Side-chain swaps in a nanobody against a Nonomuraea STAS domain

An isoleucine on a beta strand, close to where the chain turned into a polar loop, marked the site examined on this target, a STAS domain-containing protein from Nonomuraea. Around it, neighbouring strands and loops mixed greasy side chains with polar and acidic ones. The structures and outcomes described here were all computed rather than measured, so each statement about binding is a prediction from a modelled interface.

The target sequence was: MNVQERLLYQDQQLTVLMATGPAAPGVPAVTLIGEIDASNSPALATTLAGCRSQGTYIVVDTGSLSFIDVSGLRVLVMPTLPPSQRWIRLHNVTPYQRRLLRMMGWFYQPRVRHVPLQG

The starting nanobody was: EVQLVESGGGVVQPGGSLRLSCAASGFTLPWFTMYWYRQAAGIERELIATIKNYGKTEYVDSVKGRFTISRDNSENTMYLQMNSLRAEDTGLYYCARKPIFRQGTYYWGQGTLVTVSS

In silico complex, binder last:
């Protein structure tokens, strides 16, 4: 069964899709395609908050981004919140994105449970 | 089901032009970054052109200035306009889309053959 997609948000550089249908993951699952910077990171934050179900996390696939800066990473990682309050799990994080996170001293939570890395 | 169907290949003289099409079904083409690859006999497929979901295009040096990627959202179709064709452009041309939420093989079409010969 193929995963179906629903458009959540689109601008001149970013497309945000929700996985839907019977083959979709059991939690909200979102794919980011294109580029994220300060011009669209507030809209991304609003869009992802709208995906949140009661008492659960969402999964965000970042592997199709061609660019993301610190403003976008801040939305995804929530570094100002305690780890227990963060509700985004990242999937398909690229080596470049991991390098940026290491430079900032920020941790992310992968889709599967892992011990957080030290910044 | 995600499907990609290439068409428009054929035999053309050096210096000639061809327009390839990639018809997409099972997904909305402009939501995704799309690729053109080509494969000469006995060689691995090589990426030649990319169109980002937001419309930015990128090309490898060997085709830059000669090939133009575009799309028609109402037809859910991507195109490759190939001008000033050379013998080394001969090969199978494929369009491709990256999978989401899994690792593995891109979605590929069956390819369309371009032969540049005098």
């Amino acid at each position: 069964m193929n995963v179906q997609e629903r458009l959540l948000y689109q601008d001149q550089q970013l497309t945000v899709l929700m996985a839907t249908g019977p083959a979709a993951p059991g939690v909200p699952a979102v794919t980011l395609i294109g580029e994220i910077d300060a011009s669209n990171s507030p809209a991304l934050a609003t869009t992802l908050a709208g995906c949140r179900s009661q008492g659960t996390y969402i999964v965000v696939d970042t592997g199709s981004l061609s660019f993301i800066d610190v403003s976008g990473l801040r939305v995804l990682v929530m570094p100002t919140l305690p780890p227990s309050q963060r509700w985004i799990r990242l999937h398909n994080v690229t080596p470049y994105q991991r390098r940026l996170l290491r430079m900032m001293g920020w941790f992310y939570q992968p889709r599967v449970r892992h011990v957080p890395l030290q910044g | 089901e995600v499907q990609l169907v290439e068409s428009g290949g054929g035999v053309v003289q050096p210096g000639g032009s061809l327009r390839l099409s990639c018809a997409a079904s099972g997904f909305t083409l402009p939501w995704f970054t799309m690729y053109w690859y080509r494969q000469a006999a006995g060689i691995e497929r090589e990426l030649i052109a990319t169109i980002k979901n937001y419309g930015k295009t990128e090309y490898v040096d060997s085709v830059k200035g000669r090939f133009t990627i575009s799309r028609d959202n109402s037809e859910n179709t991507m195109y490759l306009q190939m001008n000033s064709l050379r013998a080394e452009d001969t090969g199978l041309y494929y369009c491709a889309r990256k999978p989401i939420f899994r690792q593995g093989t891109y979605y590929w079409g069956q390819g369309t053959l371009v032969t540049v010969s005098s």

Residues are numbered sequentially along each chain, with no antibody numbering scheme. The starting nanobody could not be placed on the target with confidence, and each variant was made from the best design so far and compared with it.

With proline in place of Ile100, in the binder's CDR3, predicted affinity rose sharply. The nanobody now took up a defined position, although Pro100 itself only grazed the target's Glu5, Thr31 and Asp61. Such light contact hardly explained the gain. Proline restricts its own backbone, so it may have held the loop in a shape that presented its neighbours well. The swap was carried forward.

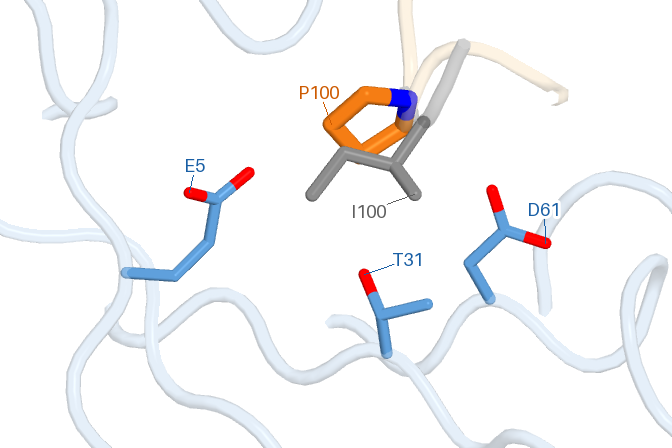
Proline (orange) in place of the binder's Ile100 (gray), with target residues Glu5, Thr31 and Asp61 in blue. Here and below, any dashes link polar atoms that lie close in one sampled model; the text follows the consensus of the predictions, so the two can differ.

Methionine in place of Phe32, in CDR1, made predicted affinity fall steeply. The phenyl ring had rested against the target's Glu5, Leu17 and Ile33, and without it no reliable complex emerged. Methionine is also hydrophobic, which suggested that this patch needed the breadth and rigidity of a ring as well. Phe32 stayed.

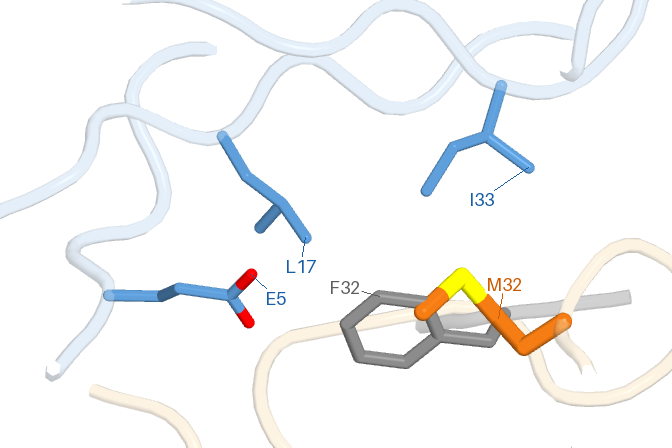
Methionine in place of the binder's Phe32, with target residues Glu5, Leu17 and Ile33.

Aspartate in place of Phe101, in CDR3, brought a large fall in predicted affinity. Phe101 had packed against the target's strand residues Ala29, Val30, Val59, Val60, Asp61 and His91, while its backbone hydrogen-bonded to Asp61. The variant had no dependable placement. A short, charged side chain was probably a poor cover for that largely nonpolar surface, and Asp61 may have repelled it too.

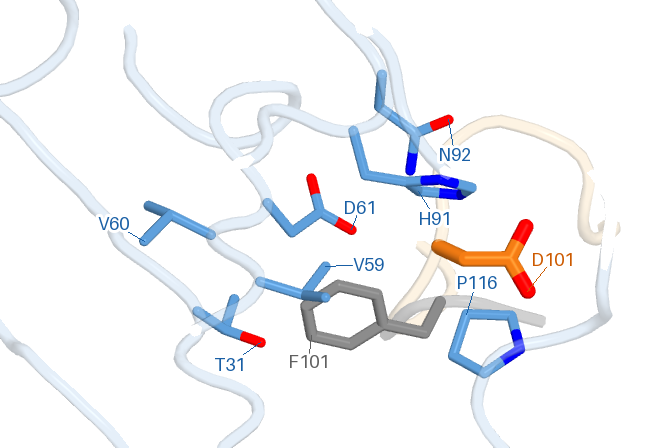
Aspartate in place of the binder's Phe101, laid onto the earlier design's pose, with target residues including Val59, Val60, Asp61 and His91.

Threonine in place of Phe27, in CDR1, lowered predicted affinity greatly. Phe27 had only brushed the target's Glu5, so its contacts did not account for the loss of a defined complex. An aromatic residue at this position often tucks into the nanobody itself, and it may have supported the shape of CDR1 here.

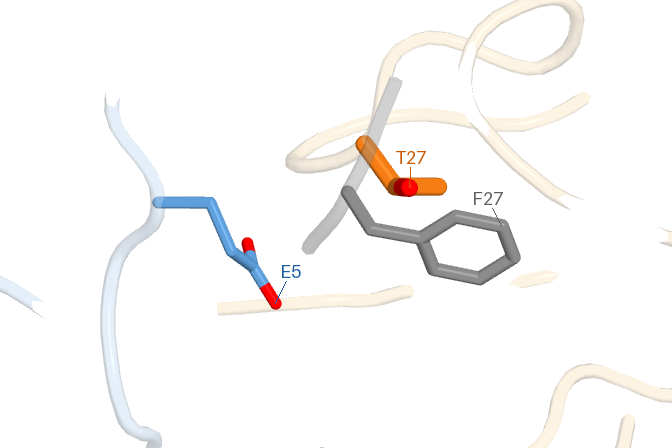
Threonine in place of the binder's Phe27, with the target's Glu5.

When valine stood in place of Phe101, predicted affinity fell a long way. The model no longer settled on a binding position, even though valine introduced no charge. Hydrophobic character alone therefore seemed insufficient: a small branched side chain probably could not span the target surface from Ala29 to His91 as the ring had.

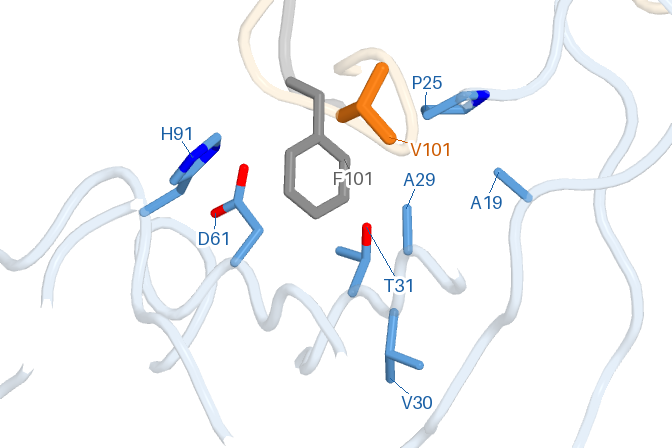
Valine in place of the binder's Phe101, with target residues including Ala29, Val30, Asp61 and His91.

Alanine in place of Pro100 sent predicted affinity sharply down. Proline's faint contacts with the target's Glu5, Thr31 and Asp61 gave way to an uncertain placement like that of the starting design. Since both bulky isoleucine and small alanine fared poorly, proline's advantage was more plausibly its constrained backbone than a simple relief of crowding.

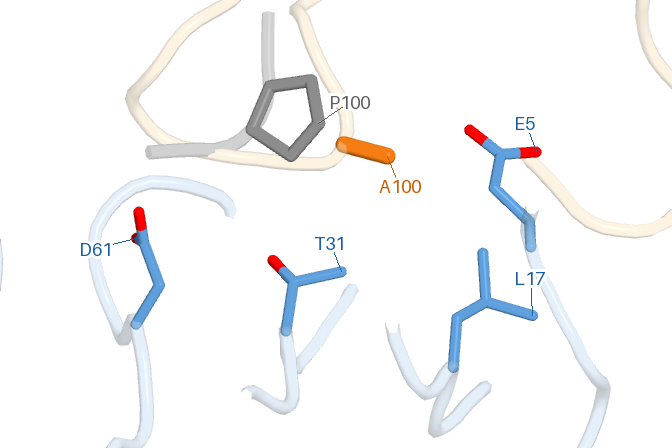
Alanine in place of the binder's Pro100, with target residues Glu5, Leu17, Thr31 and Asp61.

In CDR2, valine in place of Asn53 caused a steep fall in predicted affinity. Asn53 had hydrogen-bonded to the target's Thr15 and to the backbone of its Ile33, while also lying against that isoleucine. Valine is similar in size, but its side chain cannot form hydrogen bonds. Losing them was a likely reason that this variant gave no convincing complex.

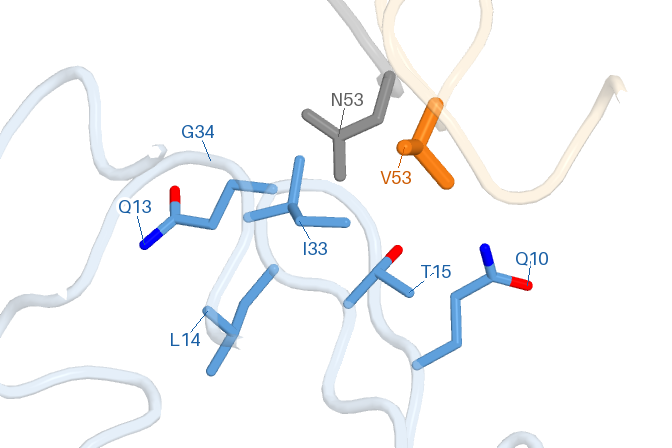
Valine in place of the binder's Asn53, with target residues including Thr15, Ile33 and Gly34.

The next variant combined valine in place of Asn53 with tyrosine in place of Phe101, and predicted affinity fell heavily. With no trustworthy placement, neither the hydrogen bonds to the target's Thr15 and Ile33 nor the packing around its Val59 could be traced. The valine swap had already caused such a fall alone, so this result said little about tyrosine.

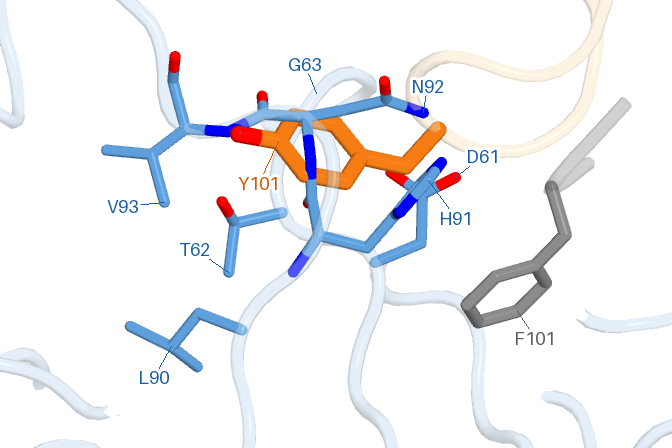
Tyrosine in place of the binder's Phe101, laid onto the earlier design's pose, with target residues including Asp61, His91 and Asn92.

Methionine in place of Phe32, together with phenylalanine in place of Tyr54, also produced a large fall in predicted affinity. Tyr54, in CDR2, had lain against the target's loop residues Gln13, Gly34 and Glu35 and hydrogen-bonded to Glu35. Phenylalanine lacks the hydroxyl for that bond. However, the methionine swap by itself had been enough to leave the complex undefined, as it was here, so the hydroxyl's worth remained unknown.

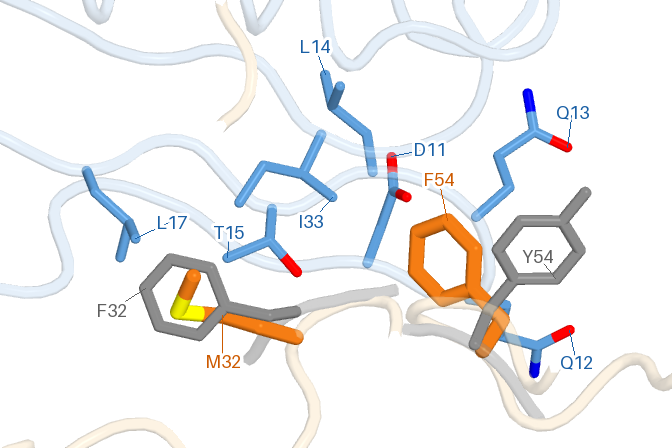
Phenylalanine in place of the binder's Tyr54 and methionine in place of its Phe32, laid onto the earlier design's pose, with target residues including Gln13, Thr15, Leu17 and Ile33.

With histidine in place of Lys98, in CDR3, predicted affinity dropped steeply. Lys98 had hydrogen-bonded to the backbone of the target's Gly63, in a loop, whereas the histidine variant could not be positioned reliably. Histidine is shorter, stiffer and mostly uncharged at neutral pH, and it may have been unable to reach the same backbone.

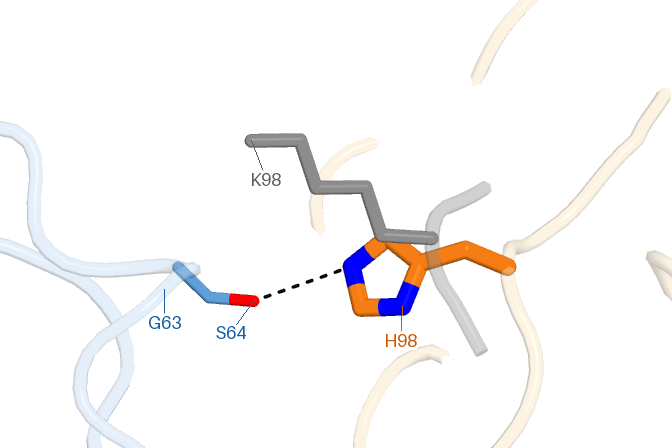
Histidine in place of the binder's Lys98, with target residues Gly63 and Ser64.

Asparagine in place of Trp31 was paired with tyrosine in place of Phe101, and predicted affinity fell far below that of the best design so far. Trp31, in CDR1, had covered the target's Leu7, Thr15 and Leu17, and Phe101 the patch around its Val59. No clear binding position survived. Asparagine may have left the leucines exposed, or tyrosine may have pushed a hydroxyl into nonpolar surroundings, but neither swap was tested alone.

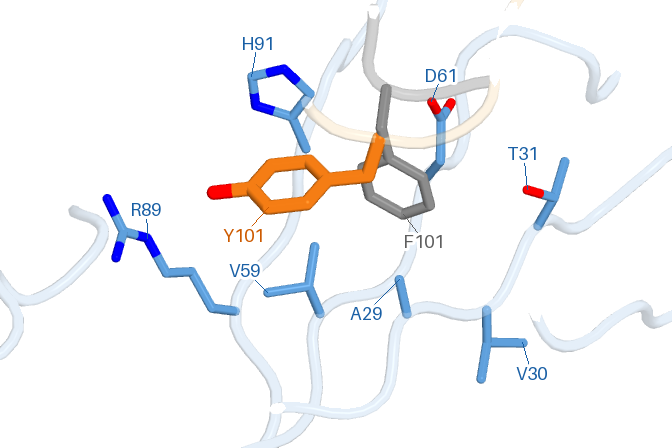
Tyrosine in place of the binder's Phe101, with target residues including Ala29, Val30, Val59, Asp61 and His91.

Isoleucine in place of Thr33, in CDR1, was paired with lysine in place of Pro99, in CDR3, and predicted affinity rose. The binder's Thr33 had scarcely reached the target's Ile33, whereas the new isoleucine packed against it. Position 99 made no lasting target contact before or after, and the binder's Phe101 gained contacts with the target's Gly21 and Pro22. Better hydrophobic packing was one plausible cause and a shift in CDR3 another, but the two could not be separated. Both swaps joined Pro100 in the best design so far.

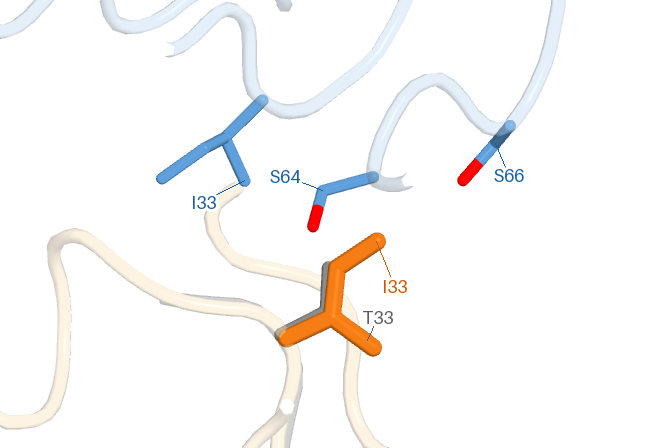
Isoleucine in place of the binder's Thr33, with target residues Ile33, Ser64 and Ser66.

On that background, histidine in place of Thr28 and lysine in place of Phe101 drove predicted affinity far down. Thr28, in CDR1, had had no consistent partner on the target, while Phe101 had been pressed against a surface extending from the target's Gly21 and Pro22 to its His91. The variant lacked a credible placement. Exchanging the ring for a charged chain was the likelier cause, given the earlier single swaps there, though histidine could have contributed.

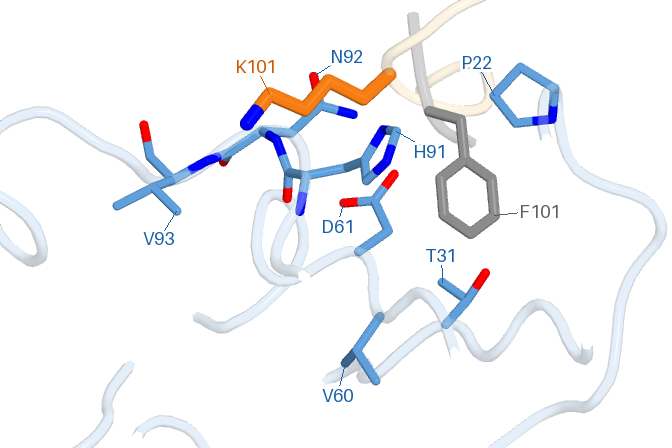
Lysine in place of the binder's Phe101, laid onto the earlier design's pose, with target residues including Pro22, Val60, Asp61 and His91.

Aspartate in place of Lys99, along with threonine in place of Gly104, cut predicted affinity severely. Neither CDR3 residue had held steady contact with the target, so lost contacts did not explain why the complex became uncertain. The added negative charge may have been unwelcome near a site bearing acidic residues, or the loop may have needed glycine's backbone freedom.

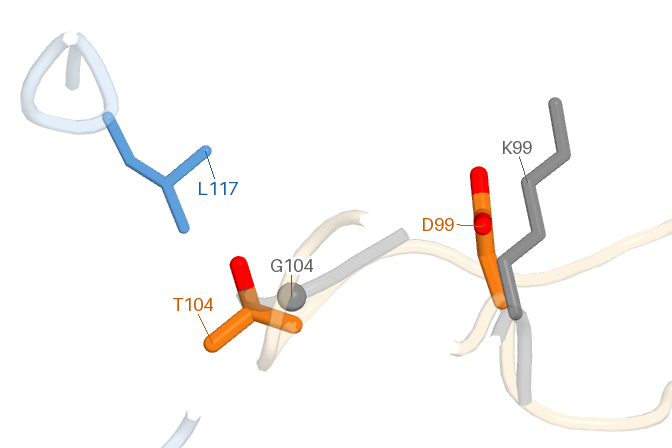
Aspartate in place of the binder's Lys99 and threonine in place of its Gly104, laid onto the earlier design's pose, with the target's Leu117.

With threonine in place of Pro100 and leucine in place of Phe101, the fall in predicted affinity was large. This time the contacts could still be read. Thr100 leaned on the target's Thr31, which proline had only skimmed. Leu101 kept the backbone hydrogen bond to the target's Asp61 but packed only against Ala29, and the binder's Gln103 lost contact with the target's Asn92. The shrunken footprint fitted a need for the broad ring, although removing proline may also have mattered.

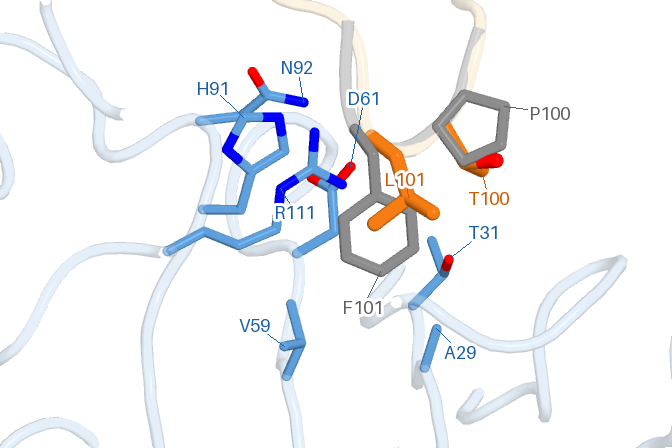
Leucine in place of the binder's Phe101 and threonine in place of its Pro100, with target residues including Ala29, Thr31, Asp61 and Asn92.

Arginine in place of Tyr54 and phenylalanine in place of Arg102 lowered predicted affinity, plainly though less drastically. Arg54 formed a salt bridge with the target's Glu35, where tyrosine had made a hydrogen bond, and it lay against Gln12 and Gln13 but no longer against Gly34. In CDR3, Arg102 had lightly touched the target's Asn92, while Phe102 rested on its Leu117. Meanwhile, the binder's Phe101 lost its packing with the target's Gly21, Pro22 and Val60. The new contacts apparently did not repay the losses, and neither swap was kept.

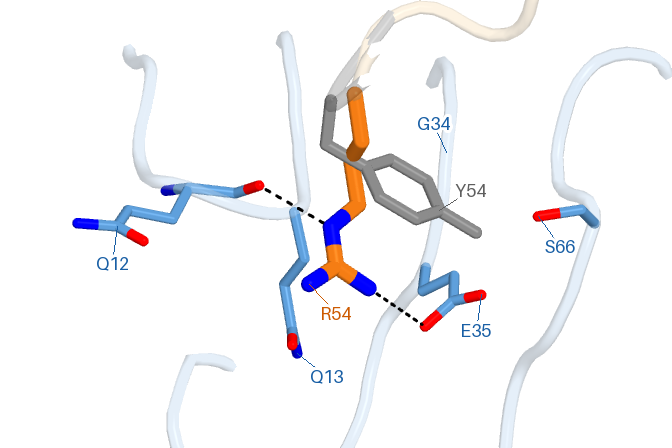
Arginine in place of the binder's Tyr54, with target residues including Gln12, Gln13, Gly34 and Glu35.

Serine in place of Pro30, in CDR1, raised predicted affinity. Proline had made no persistent target contact, serine just brushed the target's Gln10, and the binder's Gln103 came away from the target's Asn92. These changes did not explain the improvement. A more flexible backbone may have let the adjacent Trp31 and Phe32 settle more comfortably. Ser30 was carried forward.

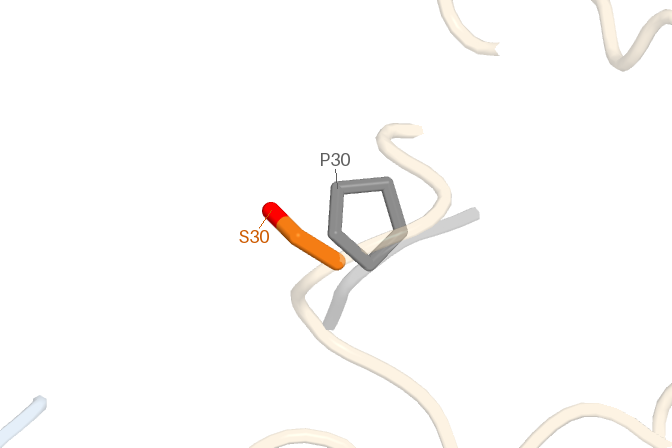
Serine in place of the binder's Pro30, with no target residue near enough to be drawn.

Asparagine in place of Arg97, at the base of CDR3, made predicted affinity fall sharply. Arg97 had formed a salt bridge with the target's Glu5, and Asn97 found no stable partner on the target. This loop glutamate appeared to call for a long, positively charged side chain, and asparagine offered neither the reach nor the charge.

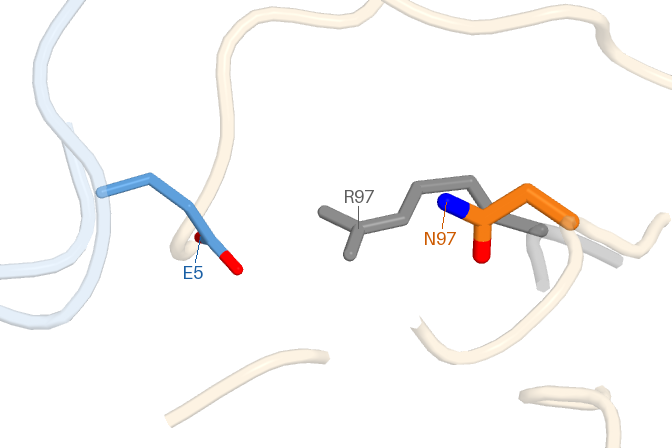
Asparagine in place of the binder's Arg97, with the target's Glu5.

Lysine in place of Phe32, combined with methionine in place of the binder's Ile33, gave a steep drop in predicted affinity. Both original side chains had packed against the target's Ile33, with Phe32 also meeting its Glu5 and Leu17, and the variant had no well-defined binding position. Losing the ring had been costly before, and lysine probably suited the nonpolar patch poorly, but methionine's share could not be isolated.

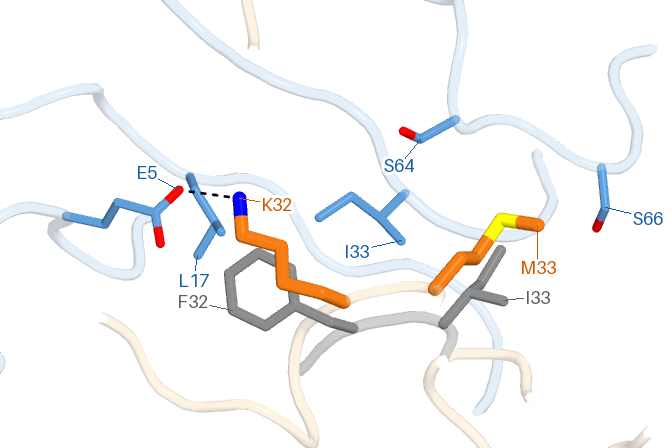
Lysine in place of the binder's Phe32 and methionine in place of its Ile33, with target residues including Glu5, Leu17 and Ile33.

The best design overall carried serine in place of Pro30, isoleucine in place of Thr33, lysine in place of Pro99 and proline in place of Ile100. Its predicted affinity was far above that of the start, and its interface was modelled with confidence.

Its sequence was: EVQLVESGGGVVQPGGSLRLSCAASGFTLSWFIMYWYRQAAGIERELIATIKNYGKTEYVDSVKGRFTISRDNSENTMYLQMNSLRAEDTGLYYCARKKPFRQGTYYWGQGTLVTVSS

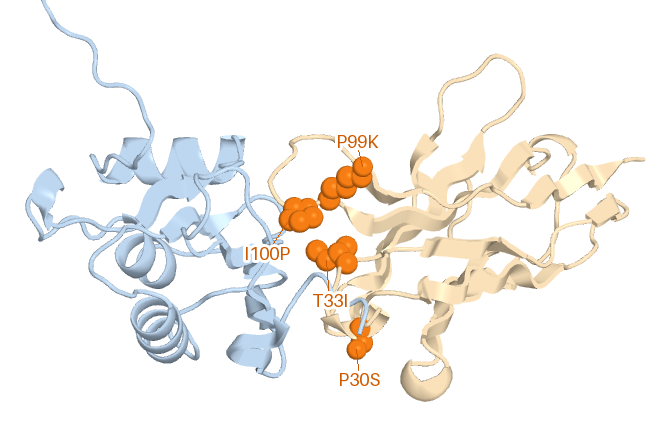
The whole final complex, with the target in pale blue, the binder in pale orange and the side chains that differ from the start as orange spheres.

Taken together, the predictions favored a binder that laid broad hydrophobic side chains across the target's strands. Phe101 covered the target patch formed by Pro22, Ala29, Val30, Val59, Val60, Asp61 and His91, and bonded to Asp61 through its backbone. In CDR1, Trp31, Phe32 and Ile33 covered the target's Leu7, Leu17 and Ile33, with single-swap evidence only for Phe32.

The predictions also favored well-placed polar partners: the amide of Asn53 for the target's Thr15 and Ile33 backbone, the charge of Arg97 for its Glu5, and lysine at binder position 98, although that residue's earlier bond to the target's Gly63 was not among the final contacts. Tyr54 hydrogen-bonded to the target's Glu35, and the backbone of the binder's Glu1 to the target's Asn2, but neither bond was tested in isolation. Among binder positions with little direct contact, the models preferred proline at 100, phenylalanine at 27 and serine at 30. They argued against smaller, more flexible or charged replacements for Phe32 and Phe101, against stripping the polar partners of their bonds, and against assuming that a residue with few contacts was free to change.